A binder for the FCP1 homology domain-containing protein from Eubacteriales faces a chemically mixed site. Helices present aliphatic and aromatic side chains interspersed with charges, while the neighbouring loops expose polar side chains and backbone groups. The problem is to cover the nonpolar surface without leaving buried polar groups unpaired.

Target sequence: MIKKKPVSVKGLVFDMDGLLLDSEKVVKRSWDYAGKELGYENFGDHIYNTVGFNLKRRTEYFKTNVDLDFPMDRFAQMTREYYYKIADKEGIAVKKGAPELLNAAKSHGCMIGLATSSRQIHAEQSLKRAGLYDYFDGKVFGDTVKEGKPSPEIYLKACKSIGIEPEDAVALEDAPSGAISAHAAGMRVIVVPDLVQPPEEVKQFLWKQAEDLERVIEMIWG

Starting minibinder, 66 residues: MNESEDEAFGFLSEKQDELMKAYMLAAKLIALIEDALKEGGFTEESMKEIEAAIEALKEQLEKVNQ

Here is the predicted structure of the unmutated complex.
Amino acid sequence: MIKKKPVSVKGLVFDMDGLLLDSEKVVKRSWDYAGKELGYENFGDHIYNTVGFNLKRRTEYFKTNVDLDFPMDRFAQMTREYYYKIADKEGIAVKKGAPELLNAAKSHGCMIGLATSSRQIHAEQSLKRAGLYDYFDGKVFGDTVKEGKPSPEIYLKACKSIGIEPEDAVALEDAPSGAISAHAAGMRVIVVPDLVQPPEEVKQFLWKQAEDLERVIEMIWG
Amino acid sequence: MNESEDEAFGFLSEKQDELMKAYMLAAKLIALIEDALKEGGFTEESMKEIEAAIEALKEQLEKVNQ
């Protein structure tokens, strides 16, 4: 049978949280700290039972499983404060394989874009501390778009910022909403799951799924 | 309210969550149609599944547009 030609990859567009940076560990710690102030030990373990929940479902979970009068507004405020406090003082750890994949992209002449739901100030500071900031030829931040993921807006803007048509670029994502966003923008999508495995409806349109970022290098150029 | 932190960690606003559900239903509908086409057409059973998926998607899109 005729072997299909390799598809050229002229650009990569990266999500940040859960893909390049281990932000989920900082969120878990922020829940531990906020929970302790409320009198609970190891509260961060609840993250694993609330993956993918919106605010309404998460509030219902805490009221059902923790306390009917759970102070959700106070908890949300404290977790935000602790999250940025930890990030500001310690930085956010780089996910394994992130520098290697970024270096591989540069050595193959790819343009490198960023499409993060994070606010610009936080994302820039986090990437600079992680030593990853200078890899990016173009960057789009959550507070600079009108609609967040799964809207394609952020990935369309990211491709424009690096001068690459969406069909010539690959998006790297860890979450279903980001995968849908990039696919709706017309990009091939590689998912490297973090907390959430892609549901079947997402899997059917993925270009590839990888266990880690090092495997992505082999999948694109190997 | 500002939910940008939740968005950064993969937690969706209620509006974003409803849009996600719509995308998932649309993907499911497409898969059902493609499966039927690959099998040479639509059976009574596949037609029933497709009609149910269309109705579910219509209902979800109304929620998204509210």

All structures and outcomes here come from computation, and none from an assay. Each candidate mutates the template, meaning the best binder so far, and is compared with it. Mutations carry forward only when a candidate becomes the template.

## Candidate 1

M to R at position 20 pushes predicted binding downward. In helix 2 of the binder, M20 lies against target P150, P176, S177 and I180, whereas the arginine variant cannot be placed reliably. This largely nonpolar patch probably offers little compensation for burying a charge.

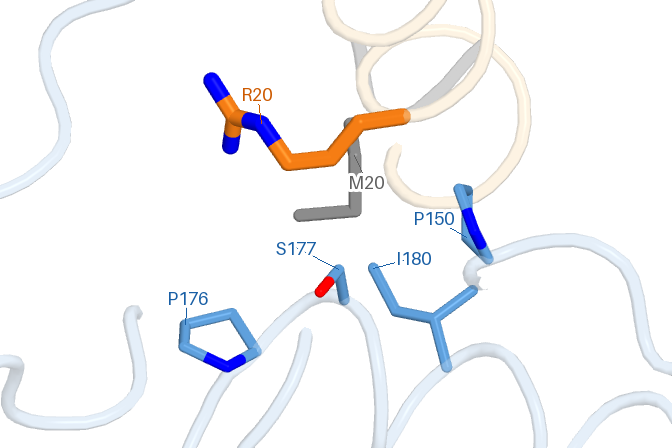
M to R at position 20, with the old side chain gray, the new one orange, and target P150, P176, S177 and I180 blue. These views use one predicted model apiece and draw its polar contacts as dashes; only those that persist from model to model count as bonds in the text.

## Candidate 2

After M to Y at position 24, the binder is expected to roughly match the template in affinity. The helix 2 methionine touches target I180, P199, E201 and V202, of which tyrosine keeps P199 and E201. The broad ring may make up for the lost packing, or that packing may matter little.

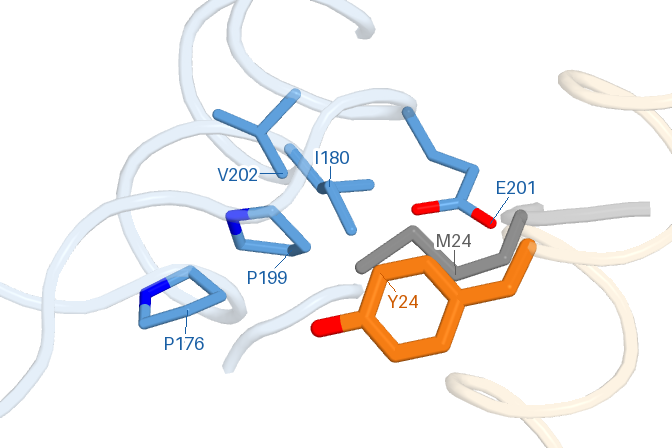
M to Y at position 24, with target I180, P199, E201 and V202.

## Candidate 3

The mutation is E to Y at position 5, and the result is modelled to bind about as tightly as the template. In helix 1, E5 forms a salt bridge with target R80. Tyrosine gives this up, packing against target V27, T79, R80, Y83 and Y84 and hydrogen bonding to W31, T79 and, through backbone, Y84. Binder S4 and A8 also gain contacts, so a more extensive interface need not rank higher.

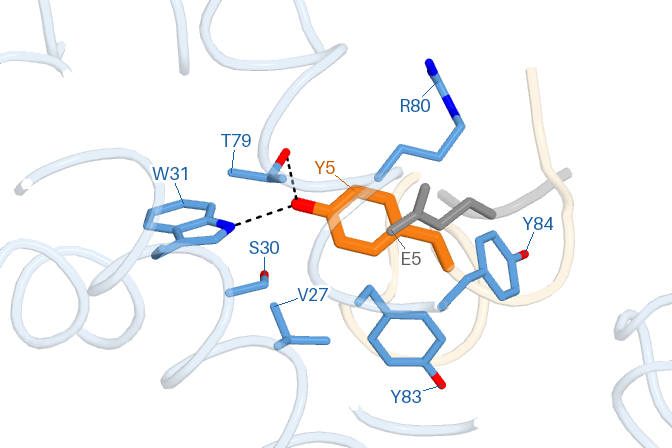
E to Y at position 5, with target V27, W31, T79, R80, Y83 and Y84.

## Candidate 4

For F to K at position 9, the computed change in binding is a decrease. F9, in helix 1, rests on target V27, and the lysine variant has no dependable bound arrangement. A flexible, charged side chain is presumably a poor substitute for a ring on this hydrophobic surface.

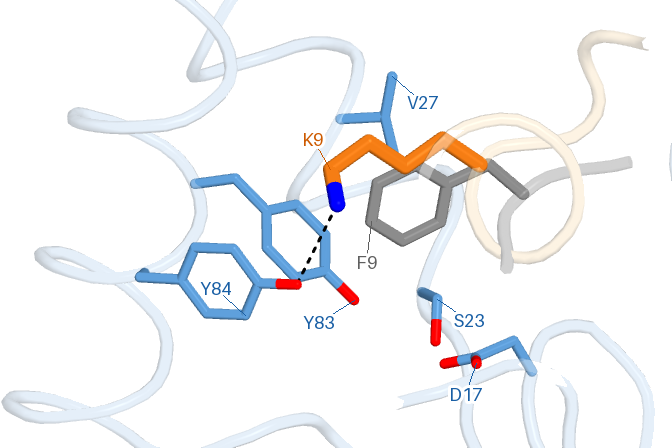
F to K at position 9, with target V27, Y83 and Y84.

## Candidate 5

With Q to Y at position 16, predicted binding is severely compromised. Q16, in helix 2, hydrogen bonds to the backbone of target K149 and leans on P150. The variant's placement is uncertain, but a bulky, rigid ring seems unlikely to reproduce the geometry of the glutamine amide.

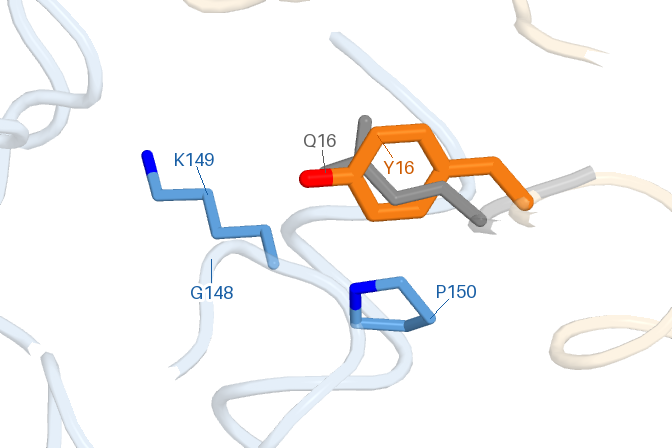
Q to Y at position 16, with target G148, K149 and P150.

## Candidate 6

Judged against the template, Q to L at position 16 gives a far looser predicted hold on the target. Again no reliable pose emerges. Leucine is close to glutamine in size, but its side chain cannot hydrogen bond to target K149. Together with the tyrosine result, this suggests that losing the amide matters more than adding bulk.

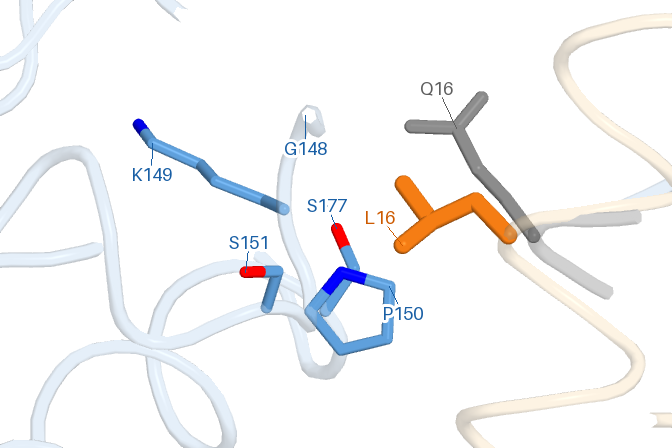
Q to L at position 16, with the variant laid onto the earlier pose beside target K149, P150 and S151.

## Candidate 7

E to A at position 14 lowers predicted binding. This helix 2 glutamate only grazes target N54 and K56, and the alanine variant cannot be positioned with confidence. Such marginal contacts do not explain the loss, although electrostatic attraction to K56 may contribute.

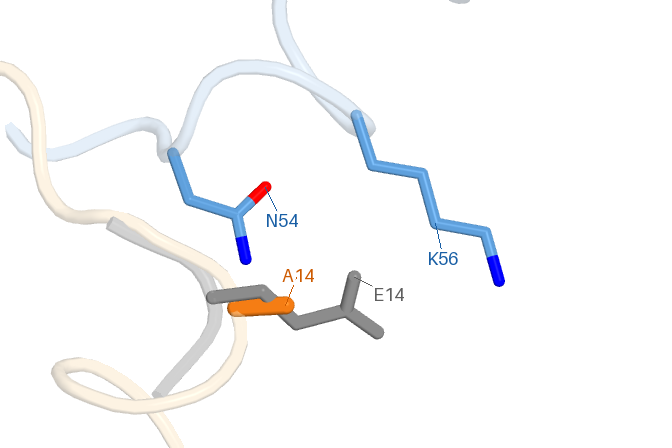
E to A at position 14, with target N54 and K56.

## Candidate 8

After S to A at position 4, expected affinity stays about level with the template. The helix 1 serine makes glancing contact with target S117 and R119. Alanine instead meets target Y83, while binder D17 gains packing against target N54. The hydroxyl appears dispensable in this template.

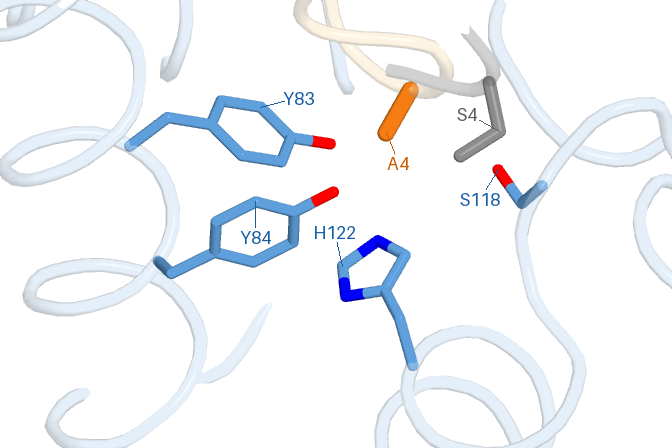
S to A at position 4, with the old binder laid onto the new pose near target Y83, Y84, S118 and H122.

## Candidate 9

Here the mutation is F to L at position 11, giving a binder predicted to be about as tight as the template. From the loop between helices 1 and 2, F11 contacts target W31 and R58, whereas leucine contacts N54, L55 and R58. Binder E5 and D6 gain salt bridges to target R119 and R80, respectively, and binder A8 reaches target Y83. The rearranged contacts may offset the missing ring.

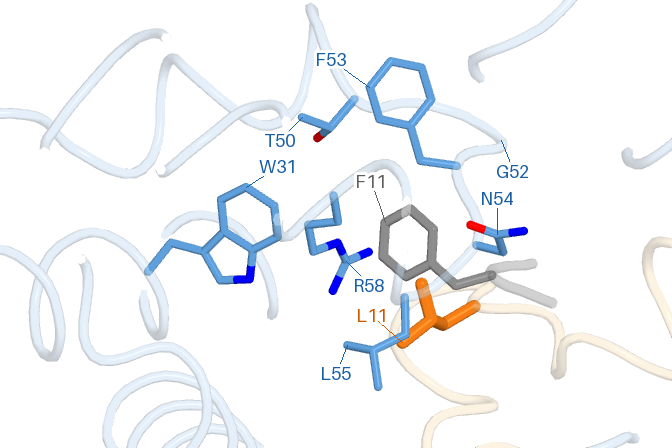
F to L at position 11, with target W31, N54, L55 and R58.

## Candidate 10

For L to F at position 12, computed binding increases, and this candidate becomes the template. The loop leucine only skims target F53, N54, L55 and S177. Phenylalanine settles against N54 and S177, and its backbone hydrogen bonds to that of L55. The pose shifts, bringing binder Y23 onto target H183 and taking binder M24 off target P199. The larger side chain may help seat the loop for backbone pairing.

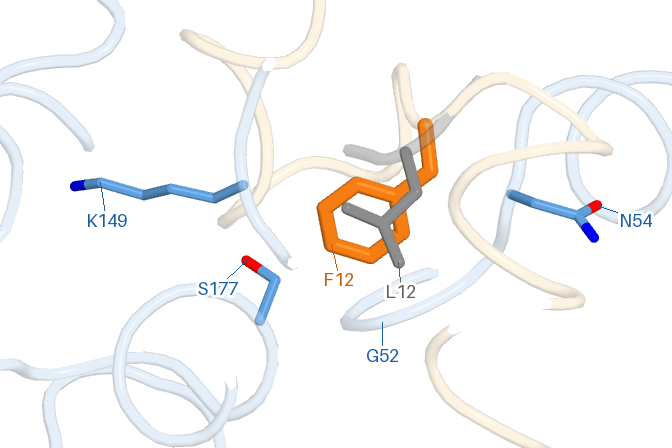
L to F at position 12, with target G52, N54, K149 and S177.

## Candidate 11

With G to E at position 10 and K to I at position 28, binding is expected to be greatly weakened. Loop residue G10 lightly touches target F53 and R58, and K28 in helix 2 is similarly peripheral to target E201 and Q204. The variant yields no trustworthy pose. Lost glycine flexibility or altered charge could be responsible, but the effects of the two mutations cannot be separated.

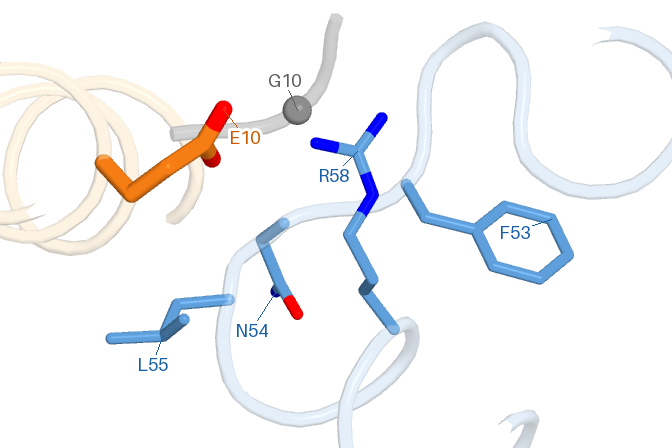
G to E at position 10, with the variant laid onto the earlier pose beside target F53, N54, L55 and R58.

## Candidate 12

Relative to the template, Q to L at position 16 with D to Y at position 17 gives a much looser modelled hold. Both replace hydrogen-bonding residues of helix 2, where Q16 engages the backbone of target K149 and D17 engages target N54. The new bound geometry is unresolved. Because leucine at position 16 is very damaging alone in the earlier template, the tyrosine's share is unknown.

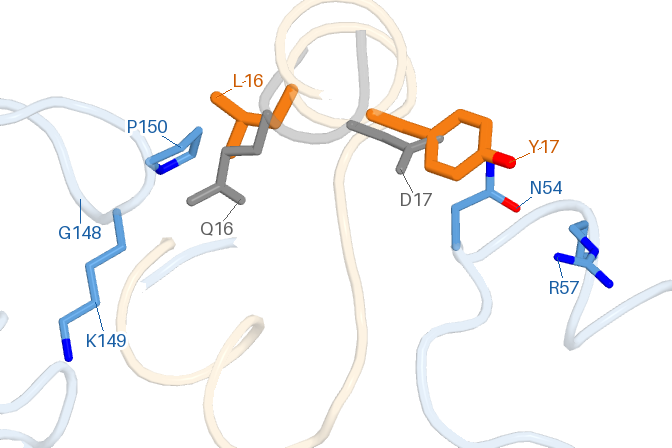
Q to L at position 16 and D to Y at position 17, with target N54, R57, K149 and P150.

## Candidate 13

F to N at position 11 with K to R at position 28 leaves predicted binding essentially where it is. In this template F11 only brushes target R58 and T79. Asparagine hydrogen bonds to R58, and binder E5 gains a hydrogen bond to target Y84. Binder R28 preserves the positive charge and scarcely reaches target Q204. The added polar contacts may simply repay the cost of displacing water.

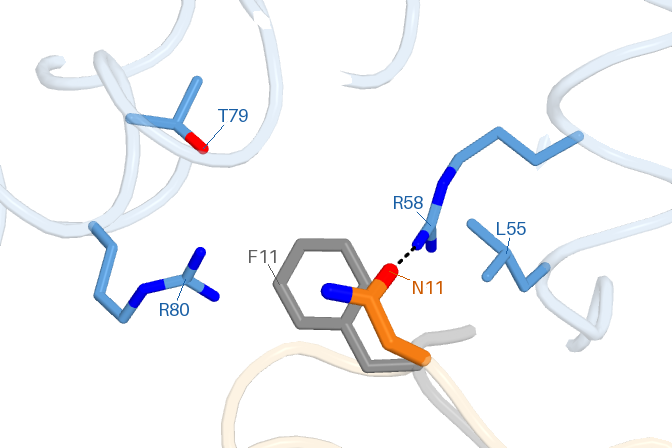
F to N at position 11, with target L55, R58, T79 and R80.

## Candidate 14

After A to F at position 27, the binder shows a predicted gain in affinity and becomes the template. The helix 2 alanine hardly reaches target E201, Q204 and F205, whereas phenylalanine lies across I180, H183, A184 and F205. Covering this mostly nonpolar patch plausibly outweighs the hydrogen bonds lost from binder E7 to target S117 and from binder Y23 to target H183. Binder E5 and F11 also gain contacts, which may contribute.

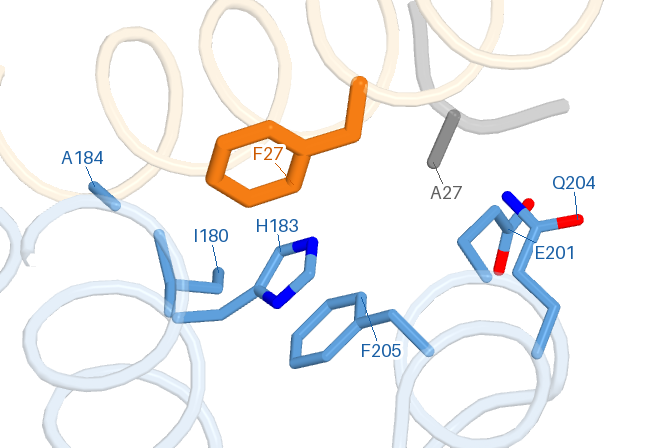
A to F at position 27, with target I180, H183, A184 and F205.

## Candidate 15

The mutation is F to R at position 12, and the result, a tighter binder by prediction, becomes the template. In the preceding template F12 packs along target G52, F53 and N54. Arginine keeps the N54 contact and the backbone pairing with L55, and adds a hydrogen bond to the G52 backbone. An aromatic ring is thus unnecessary, and a long side chain that also donates hydrogen bonds seems better matched to this target loop.

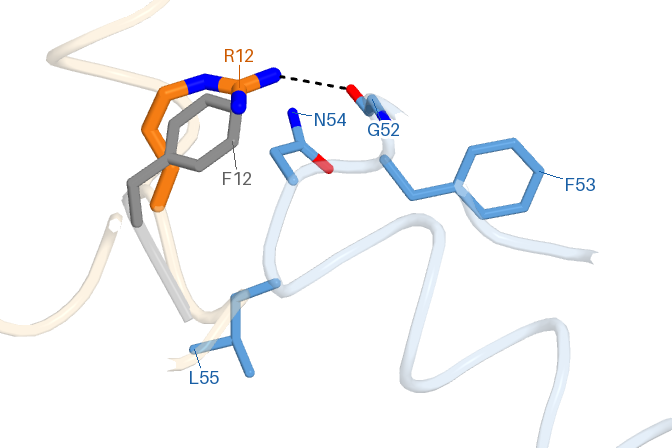
F to R at position 12, with target G52, F53, N54 and L55.

## Candidate 16

For A to L at position 8 with M to I at position 24, computed binding increases, and both enter the template. In helix 1, A8 is at the fringe of target V27, while leucine fits against target D17, S23, V27 and Y83. Binder I24 retains the methionine's contacts with target I180 and E201. The new leucine packing is a plausible explanation, but neither mutation is tested alone.

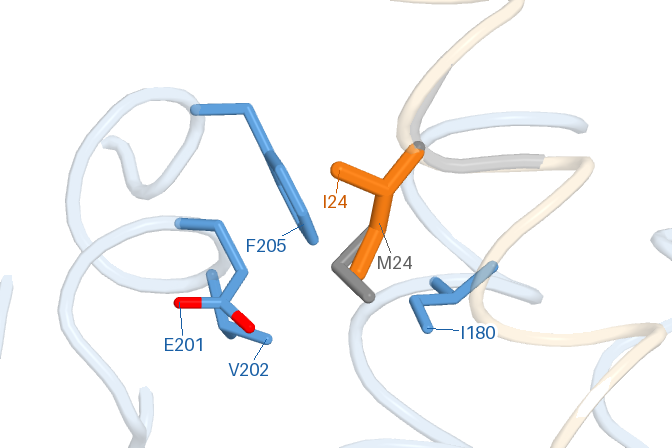
M to I at position 24, with target I180, E201, V202 and F205.

## Candidate 17

With G to Y at position 10, binding is expected to be largely unaffected, and the template stands. Glycine makes only faint contact with target F53, N54, L55 and R58. Tyrosine packs against target V27, W31, I47 and R58, with a hydrogen bond to E24 and a backbone hydrogen bond to R58. These contacts do not explain the lack of gain, though loop strain might offset them.

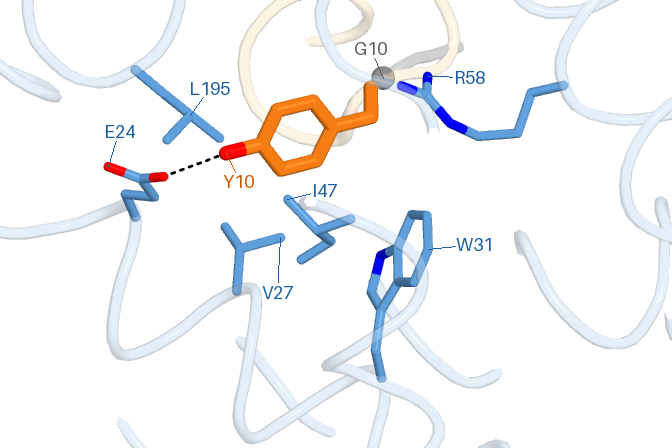
G to Y at position 10, with target E24, V27, W31, I47 and R58.

## The overall design

Candidate 16 is the best design, with a confidently modelled interface and predicted binding far above that of the start. It carries L8, R12, I24 and F27.

Final sequence: MNESEDELFGFRSEKQDELMKAYILAFKLIALIEDALKEGGFTEESMKEIEAAIEALKEQLEKVNQ

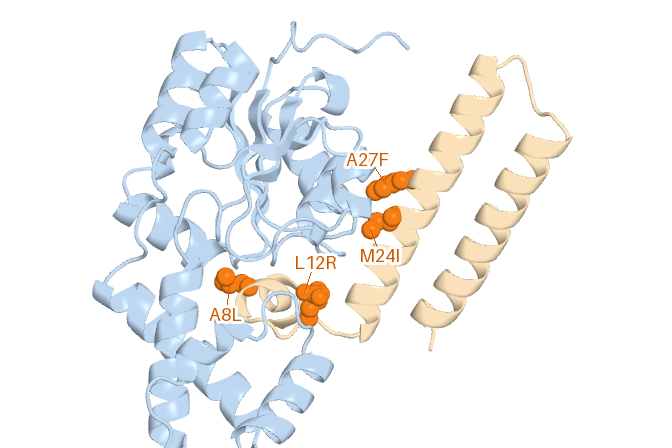
The final complex, with the target pale blue, the binder pale orange, and side chains that differ from the start as orange spheres.

The predictions favor two hydrophobic contact regions joined by specific polar interactions. In binder helix 1, L8 and F9 cover the target surface around V27, Y83 and Y84. In helix 2, M20, Y23, I24 and F27 surround target I180, with a large aromatic preferred over alanine at position 27. Between these regions, the favored binder residues are glutamine at 16 for the target K149 backbone, arginine at 12 for the G52 to L55 loop, and glutamate at 14, which forms a salt bridge with target K56 in the final model.

The predictions argue against positive charge at binder positions 9 and 20, replacing the amide at 16 with a hydrophobic or aromatic group, and trimming E14 to alanine. Glutamate at 10 combined with isoleucine at 28 is also disfavored. Positions 4, 5, 10 and 11 each tolerate a substitution, but new contacts there bring no clear predicted benefit.